# Substitutions in a minibinder against phage protein GP20

The target was the phage minor structural protein GP20, or possibly one domain of it.

Target sequence: MALKLIVDTLDDVPEALRGEYVEKDGKFHLGVDGLEDTGGLKTALQKERADRAAYEKQVKAWQGLGKTPDEIKDLLAAQEQAELNKAEKAGEWDKLKAQMNEKHEAALRGKDETISAMRARLNAELVDAKAVAAIAAAKGVPELLLPHVQRHVKVDDEFNVQVVDAKGDPRVGAKGEPLTIADLVAEMRQSEVFGRAFEGSGQSGSGKLPGNGAGGAGVSKKSDFKSEKERAAFVEKHGFEAYKALAD

Starting binder sequence: SKEERKRDLLEAILRVYREEFREAGISDEAFEAFKRELEENLPKMTNTELVEFAIDLYERAVEEHRRRQS

Predicted starting complex, target first:
């Protein structure tokens, strides 16, 4: 049997549930979550009665001072307008505070995103610069070797470059020292899979133009660089993609 | 070493921001000033502080550049 929301008498209500009904207008009404707050209603009624009593007392006080009905009406209207203005200002302050808090939180998120994006770019640059230098020193082809190096290197929170295994754990050499990118490249050079990407690559530490910027400032060929240091500086300045785009 | 890592980081910062300055159309003179500020503060900062300092310096350079264009 469904529990009734309104009953004329509690006699038909199970004894365990009779306490959930509230008498109203000569009938008993079931209290349900979210539909009725008996404590809040009682408090609101008490406030309304107090407000009415305060207004009546105030009107009587003005009448005792000899004010005319028109003067009392004007005073009551002014008081009502002041209360409305106060409530409006309180609402405006709450809205302003909420807006200021949201702007602050958005600014913090923006800075965090900028820092994270820059860390990712710096991490990639640190790995790529060391990898290109190590590959060039070993006379390898960066286009073929760099992706493999990138997969096996990570950068920690203090910008230390670490060669890692397949599980992401730092690799160490025979003496327990941290493996370097140069060590990884040397391993790749001895590998059947990657060994053919070394020697005869068209990259040279001696054939490149010195010091000028990529893409316009007098460097037009990979052979224009004088040394590995100058080639690495060019990649530093303009990125690996710009270097790869140069004619041989 | 600790000094070597900081130098590596500085070089990486400069490579990244060279491209940013060029893409924003900001002068090479402004980039050289940016580089000088980083170099002067290198021994005074941790690696994380250096990166944050570089970001702040770049944002100021972008702001100044925009003011000059308006």
């Amino acid at each position: 049997m469904a529990l009734k929301l309104i009953v004329d008498t509690l006699d038909d209500v199970p004894e365990a549930l009779r306490g959930e009904y509230v008498e109203k207008d000569g009938k008993f009404h079931l209290g349900v979550d979210g539909l009725e707050d008996t404590g809040g209603l009682k408090t609101a009624l008490q406030k309304e009665r107090a407000d009415r009593a305060a207004y009546e007392k105030q009107v009587k006080a003005w009448q005792g001072l000899g004010k005319t009905p028109d003067e009392i009406k004007d005073l009551l209207a002014a008081q009502e307008q002041a209360e409305l203005n106060k409530a409006e200002k309180a609402g405006e302050w709450d809205k302003l505070k909420a807006q200021m808090n949201e702007k602050h939180e958005a600014a913090l998120r923006g800075k965090d995103e900028t820092i994270s994006a820059m860390r990712a770019r710096l991490n990639a640059e640190l790995v790529d610069a060391k990898a290109v230098a190590a590959i060039a020193a070993a006379k390898g082809v960066p286009e073929l070797l760099l992706p493999h190096v990138q997969r096996h290197v990570k950068v920690d929170d203090e910008f230390n470059v670490q060669v890692v295994d397949a599980k992401g754990d730092p690799r160490v050499g025979a003496k327990g020292e941290p493996l370097t990118i140069a060590d990884l490249v040397a391993e790749m050079r001895q590998s059947e899979v990657f060994g053919r990407a070394f020697e005869g690559s068209g990259q040279s530490g001696s054939g490149k133009l010195p010091g000028n910027g990529a893409g316009g400032a007098g460097v037009s060929k990979k052979s224009d660089f004088k040394s590995e240091k100058e080639r690495a500086a060019f990649v530093e300045k303009h990125g690996f993609e710009a270097y790869k785009a140069l004619a041989d | 070493s600790k000094e070597e890592r900081k130098r590596d980081l500085l070089e990486a910062i400069l490579r990244v921001y060279r491209e940013e300055f060029r893409e924003a159309g900001i002068s090479d003179e402004a980039f050289e000033a940016f580089k000088r500020e980083l170099e002067e503060n290198l021994p005074k900062m941790t690696n994380t502080e250096l990166v944050e300092f570089a970001i702040d310096l770049y944002e100021r350079a972008v702001e100044e550049h925009r003011r000059r264009q308006s």

The site lay mainly along a helical stretch of the target, where the hydrophobic I115, M118, L122 and L126 ran among the charged K111, R119, R121, E125 and K130. Loop residue E158 and strand residues F159 and N160 completed it. The binder had 70 residues, so every residue numbered above 100 here belongs to the target.

The starting binder met this site with helices 1 and 3. Each step made one or two substitutions in the template, meaning the best design up to that point, and was compared with it. All structures and outcomes came from a model's predictions, and no binding was measured in the laboratory.

Step 1. V to Y at position 16 was computed to be strongly unfavorable. The valine, in helix 1, had rested against target M118, whereas the tyrosine variant could not be placed on the target with confidence. The large ring probably did not fit, though there were no reliable new contacts to confirm this.

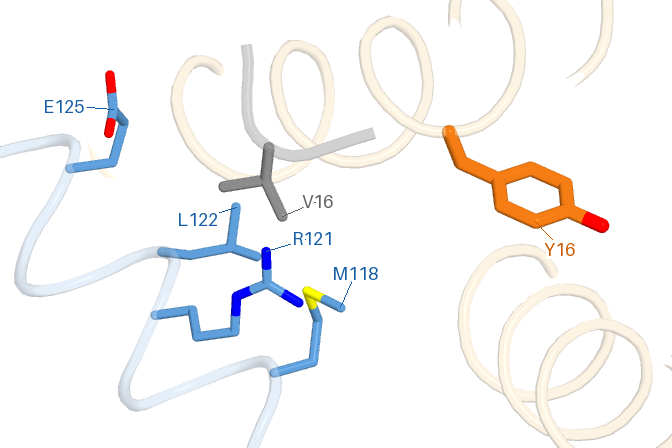
V to Y at position 16, laid onto the template's pose near target M118, R121, L122 and E125, with the old side chain gray, the new one orange and target residues blue. Each close-up shows one of several predicted models, with close polar atoms joined by dashes; a bond that most other predictions lack is treated as absent in the text.

Step 2. E to R at position 19 was superior by the score, and this design became the template. The glutamate in helix 1 had lacked a steady partner, while the arginine formed a salt bridge with target E125. The pose shifted, binder R15 stopped packing against E125, and binder D8 and E11 came near the similarly charged target E241. R19 itself lay close to the positive target R121, so the new bridge seemed to outweigh some repulsion.

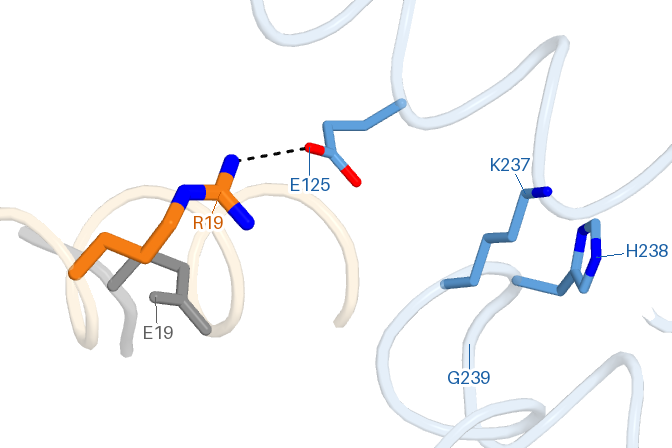
E to R at position 19, with target E125, K237, H238 and G239.

Step 3. N to L at position 47 and I to V at position 55 were together computed to be favorable, and both were carried forward. In helix 3, the leucine lay against target F159 as the asparagine had, and the valine kept target I115 and M118 while giving up T114. Binder L9 gained contact with target L122, E11 left the vicinity of E241, and E52 lost I115. A nonpolar leucine plausibly suited the aromatic ring better, but neither substitution could be credited separately.

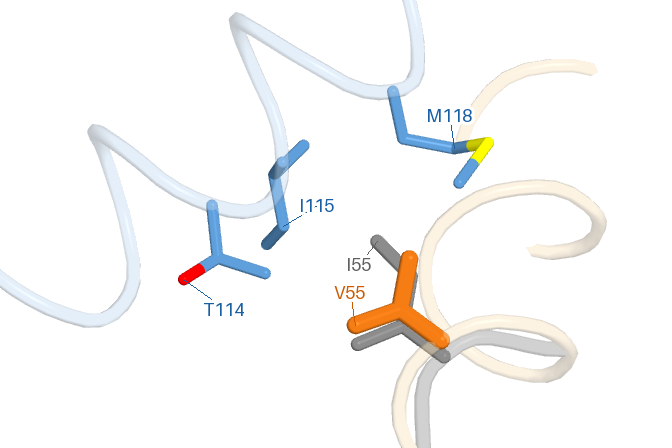
I to V at position 55, with target T114, I115 and M118.

Step 4. D to V at position 8 was inferior by the score. The aspartate in helix 1 had formed a salt bridge with target K130. Valine only grazed L126, and binder V16 lost its contact with L122. That small hydrophobic touch apparently could not replace the charge pair.

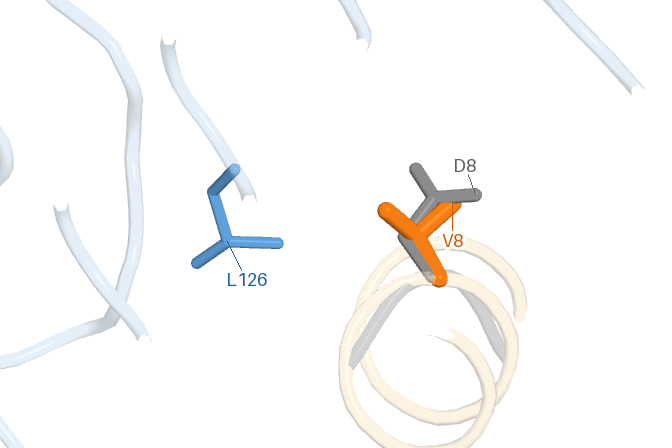
D to V at position 8, with target L126.

Step 5. L to A at position 38 with T to Q at position 48 left the score about level, and the template stayed. Position 38, in helix 2, had no lasting target contact in either form. In helix 3, the threonine had brushed target R119 and F159, while the longer glutamine made a hydrogen bond to R119. Binder E52 also regained I115, yet these additions brought no evident benefit.

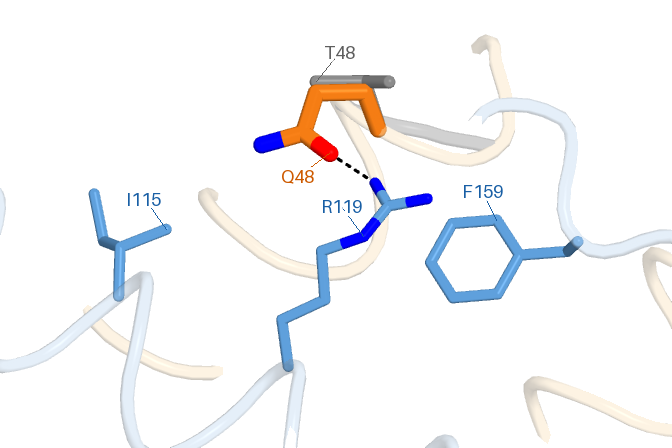
T to Q at position 48, with target I115, R119 and F159.

Step 6. A to R at position 33 was computed to be neutral. Neither side chain engaged the target from this part of helix 2, so the added charge presumably had little to act on.

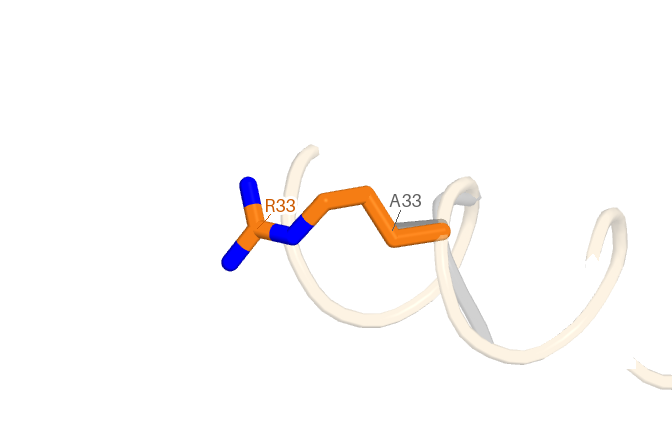
A to R at position 33, with no target residue near enough to draw.

Step 7. R to N at position 19 was far inferior by the score. The short, neutral asparagine lost the salt bridge to target E125 and found no other partner. It also ended the proximity to the like charge of R121, which suggested that the bridge mattered much more than that repulsion.

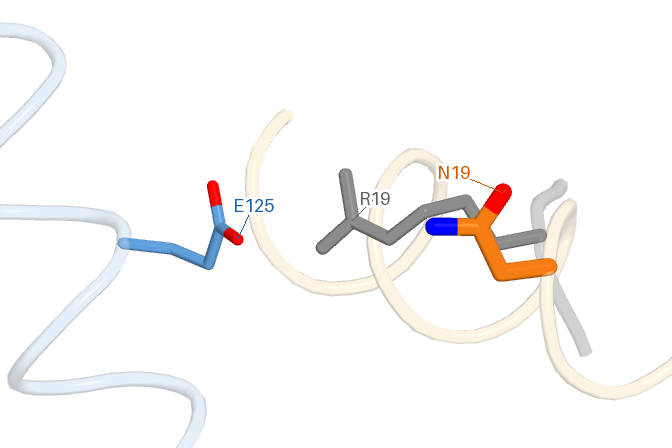
R to N at position 19, with target E125.

Step 8. L to A at position 42 made essentially no difference to the score. This helix 2 position had no steady contact with the target before or after it was shortened.

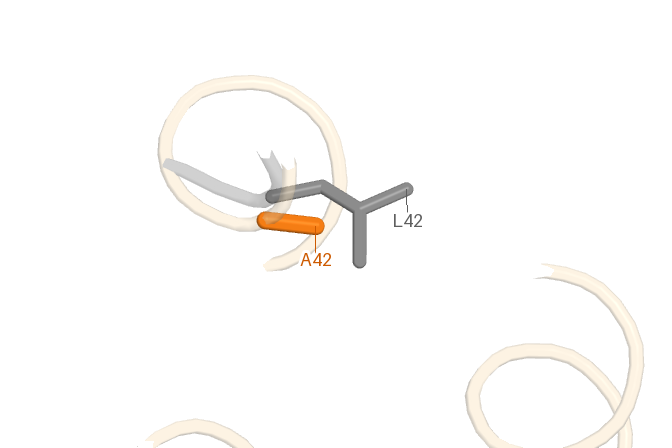
L to A at position 42, with no target residue in drawing range.

Step 9. A to R at position 33 combined with T to Q at position 48 was computed to be neutral, and neither was kept. R33 stayed clear of the target, Q48 again made a hydrogen bond to target R119, and E52 again met I115. As in step 5, extra contacts did not amount to a better design.

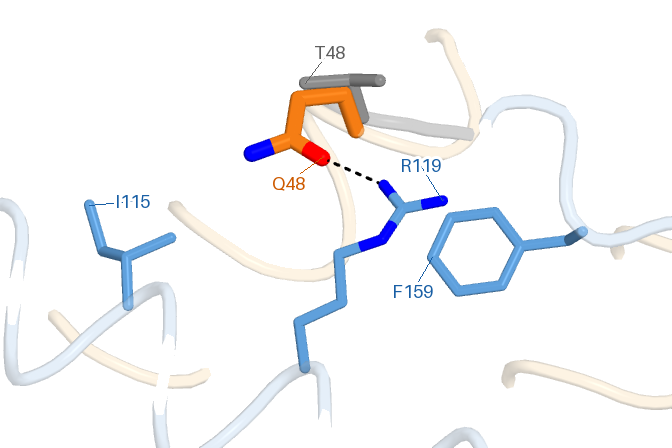
T to Q at position 48, beside target I115, R119 and F159.

Step 10. V to W at position 51 and V to Q at position 55 were jointly computed to be unfavorable. The tryptophan kept the valine's contacts with target L122 and F159 and added M118 and R119. The glutamine only skimmed I115, where valine had packed against both I115 and M118. The pose moved, and although binder V16 and E20 gained packing, R15 and R19 lost their bridges to E125 and R5 no longer packed against N160. Added bulk or polarity in helix 3 may thus have disturbed helix 1, with the share of each substitution unknown.

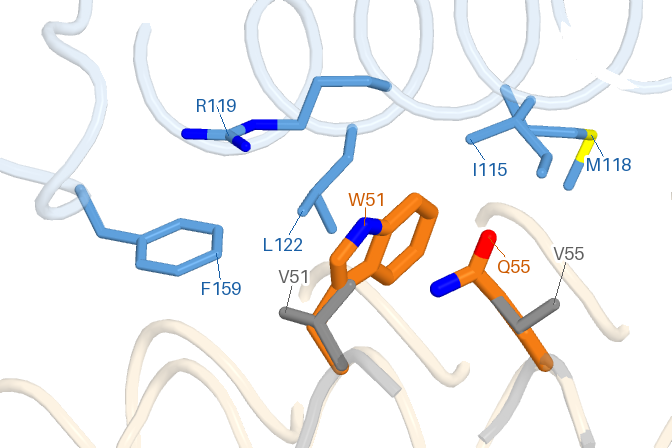
V to W at position 51 and V to Q at position 55, with target I115, M118, R119, L122 and F159.

Step 11. D to Y at position 8 with L to R at position 9 gave a design far inferior by the score. The tyrosine traded the salt bridge to target K130 for packing against L126, A129 and K130 and a hydrogen bond to the L126 backbone. The arginine kept the leucine's contact with F159 but lost L122, and made hydrogen bonds to N160 and the F159 backbone. Meanwhile binder R5 lost its hold on E158 and N160. R9 may have displaced it, although the cost could not be assigned to one substitution.

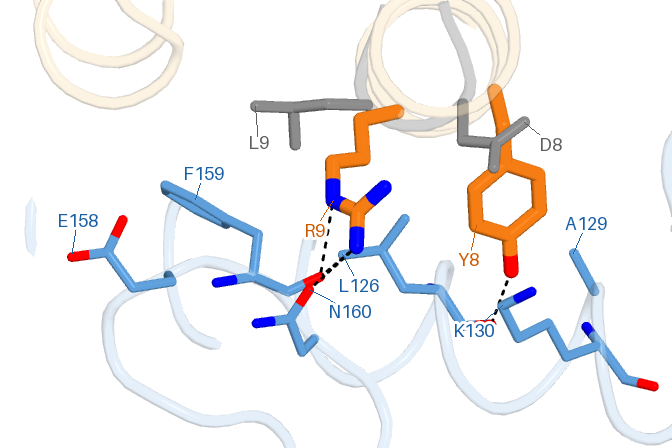
D to Y at position 8 and L to R at position 9, with target L126, A129, K130, E158, F159 and N160.

Step 12. R to A at position 19 was computed to be strongly unfavorable. Alanine offered nothing in place of the bridge to target E125, and binder V16 slipped off L122. Glutamate, asparagine and alanine had now all fared worse than arginine, pointing to a need for reach and positive charge.

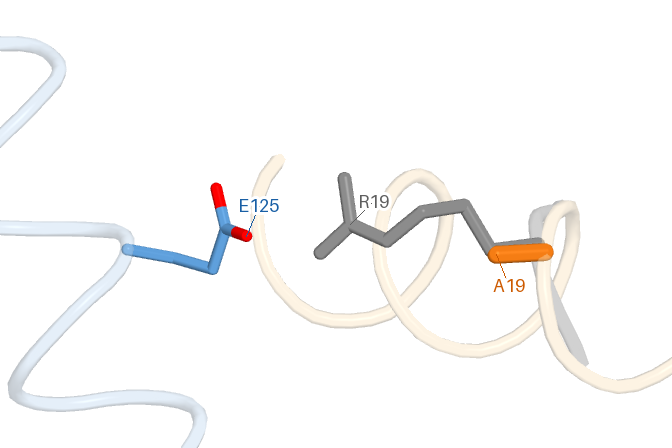
R to A at position 19, with target E125.

Step 13. With A to S at position 54, the score hardly moved. Neither residue made a steady target contact from this spot in helix 3. Binder E52 picked up target I115, a contact that had accompanied both neutral and poor outcomes and so seemed unimportant.

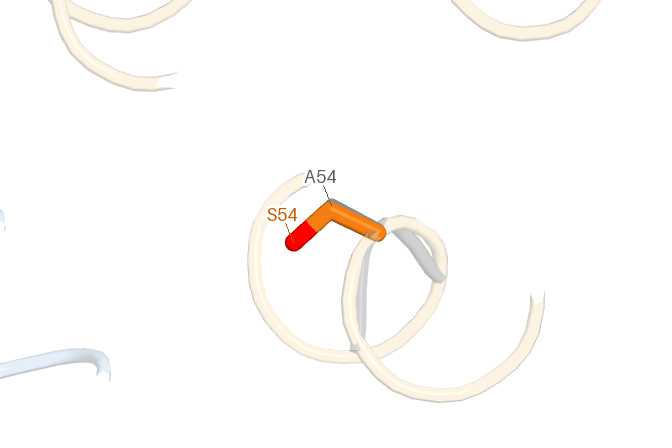
A to S at position 54, with no target residue close enough to show.

Step 14. K to S at position 44 was on a par with the template by the score. The lysine in helix 2 had no regular partner on the target, and the serine found none.

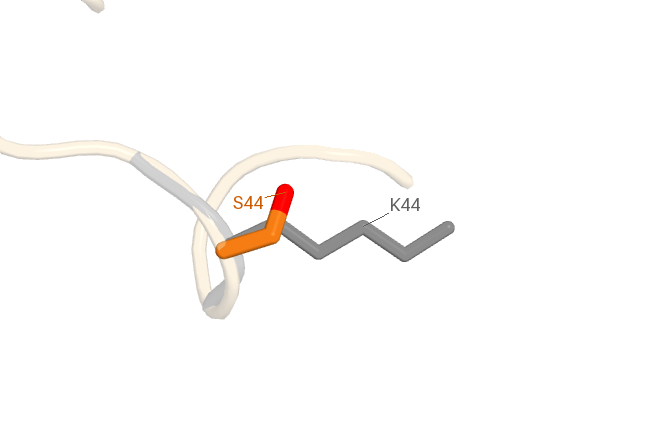
K to S at position 44, with no target residue near enough to draw.

Step 15. A to Y at position 12 was computed to be highly unfavorable. The alanine in helix 1 had sat against target L126, and with tyrosine the model found no reliable placement for the binder. As at position 16, the likely cause was a ring too large for closely packed helices.

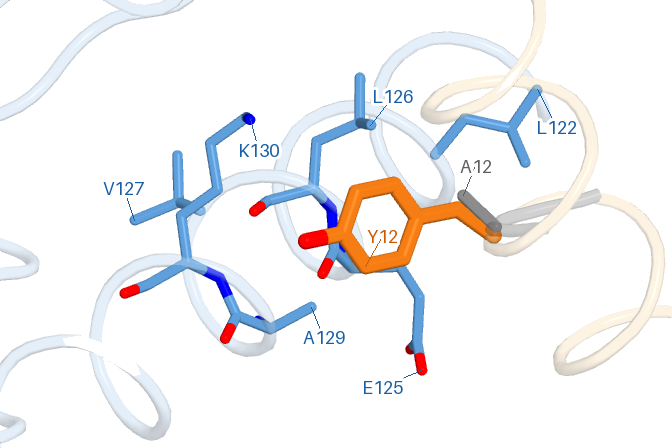
A to Y at position 12, laid onto the template's pose, with target L122, E125, L126, V127, A129 and K130.

Step 16. L to A at position 38, this time alone, was computed to be neutral. Neither residue engaged the target, in agreement with step 5.

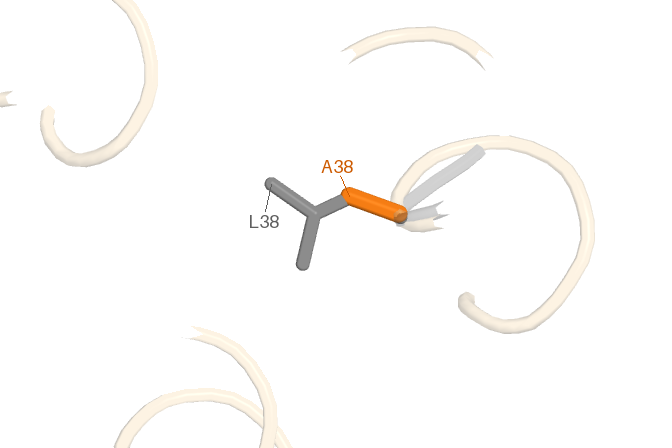
L to A at position 38, with no target residue in drawing range.

Step 17. E to G at position 11 left the score roughly unchanged. Although in helix 1, this position had no persistent target contact with either residue. Glycine tends to destabilize helices, but no such cost showed in the prediction.

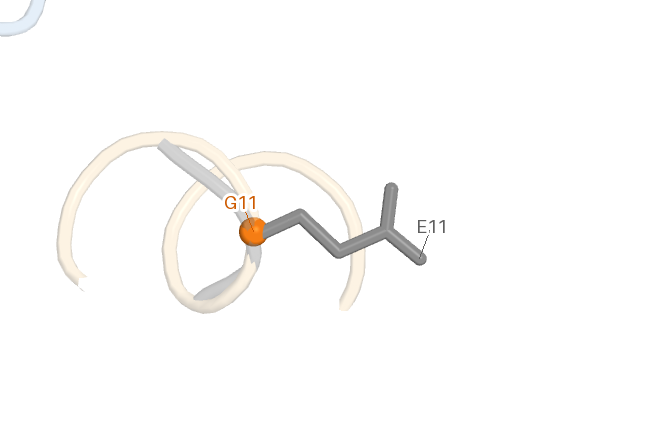
E to G at position 11, with no target residue close enough to show.

Step 18. L to K at position 47 together with A to S at position 54 was inferior by the score. The lysine lay against target F159 as the leucine had and added a hydrogen bond to the E158 backbone. However, the pose shifted, and binder R5 lost its own bond to that backbone and its packing against N160. Since S54 made no steady contact and had been neutral alone, the lysine was the probable cause, perhaps by competing with R5.

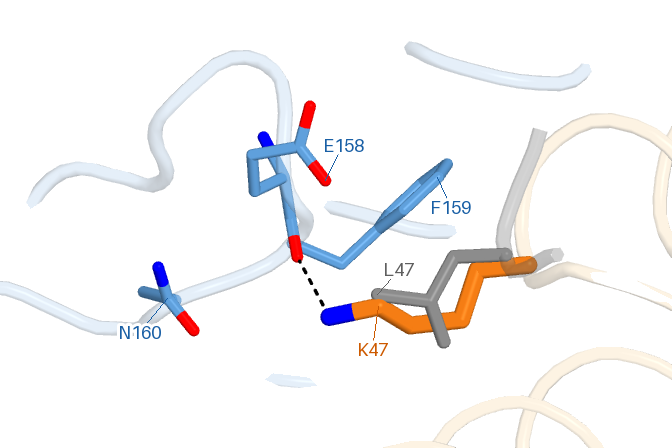
L to K at position 47, with target E158, F159 and N160.

The best design was the template from step 3, carrying E to R at position 19, N to L at position 47 and I to V at position 55. It was far superior to the start by the score, and its interface was predicted with confidence.

Final binder sequence: SKEERKRDLLEAILRVYRREFREAGISDEAFEAFKRELEENLPKMTLTELVEFAVDLYERAVEEHRRRQS

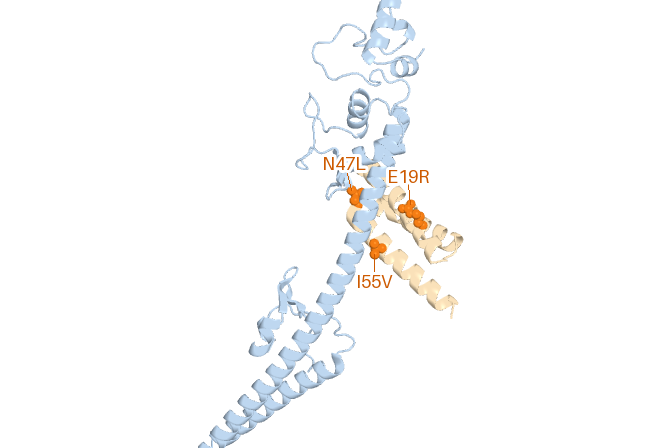
The whole final complex, with the target pale blue, the binder pale orange and the side chains that differ from the start as orange spheres.

The predictions favored a binder that covered target I115, M118, L122, L126 and F159 with mostly small or medium hydrophobic side chains. Binder L9, A12, I13, V16 and Y17 supplied this surface from helix 1, and L47, V51 and V55 from helix 3. Around it they favored complementary charge, most clearly arginine at position 19 for target E125 and aspartate at position 8 for K130, with R5 holding E158 and N160. Further salt bridges, never tested by substitution, joined binder R15 to E125, E20 to R121, and D56 and E59 to K111.

The substitutions tried at binder positions 11, 33, 38, 42, 44, 48 and 54 mattered little. The predictions argued against bulky rings at positions 12 and 16, against removing the charge at 8 or 19, and against combinations that gained new contacts while pulling R5 from N160 or R15 and R19 from E125.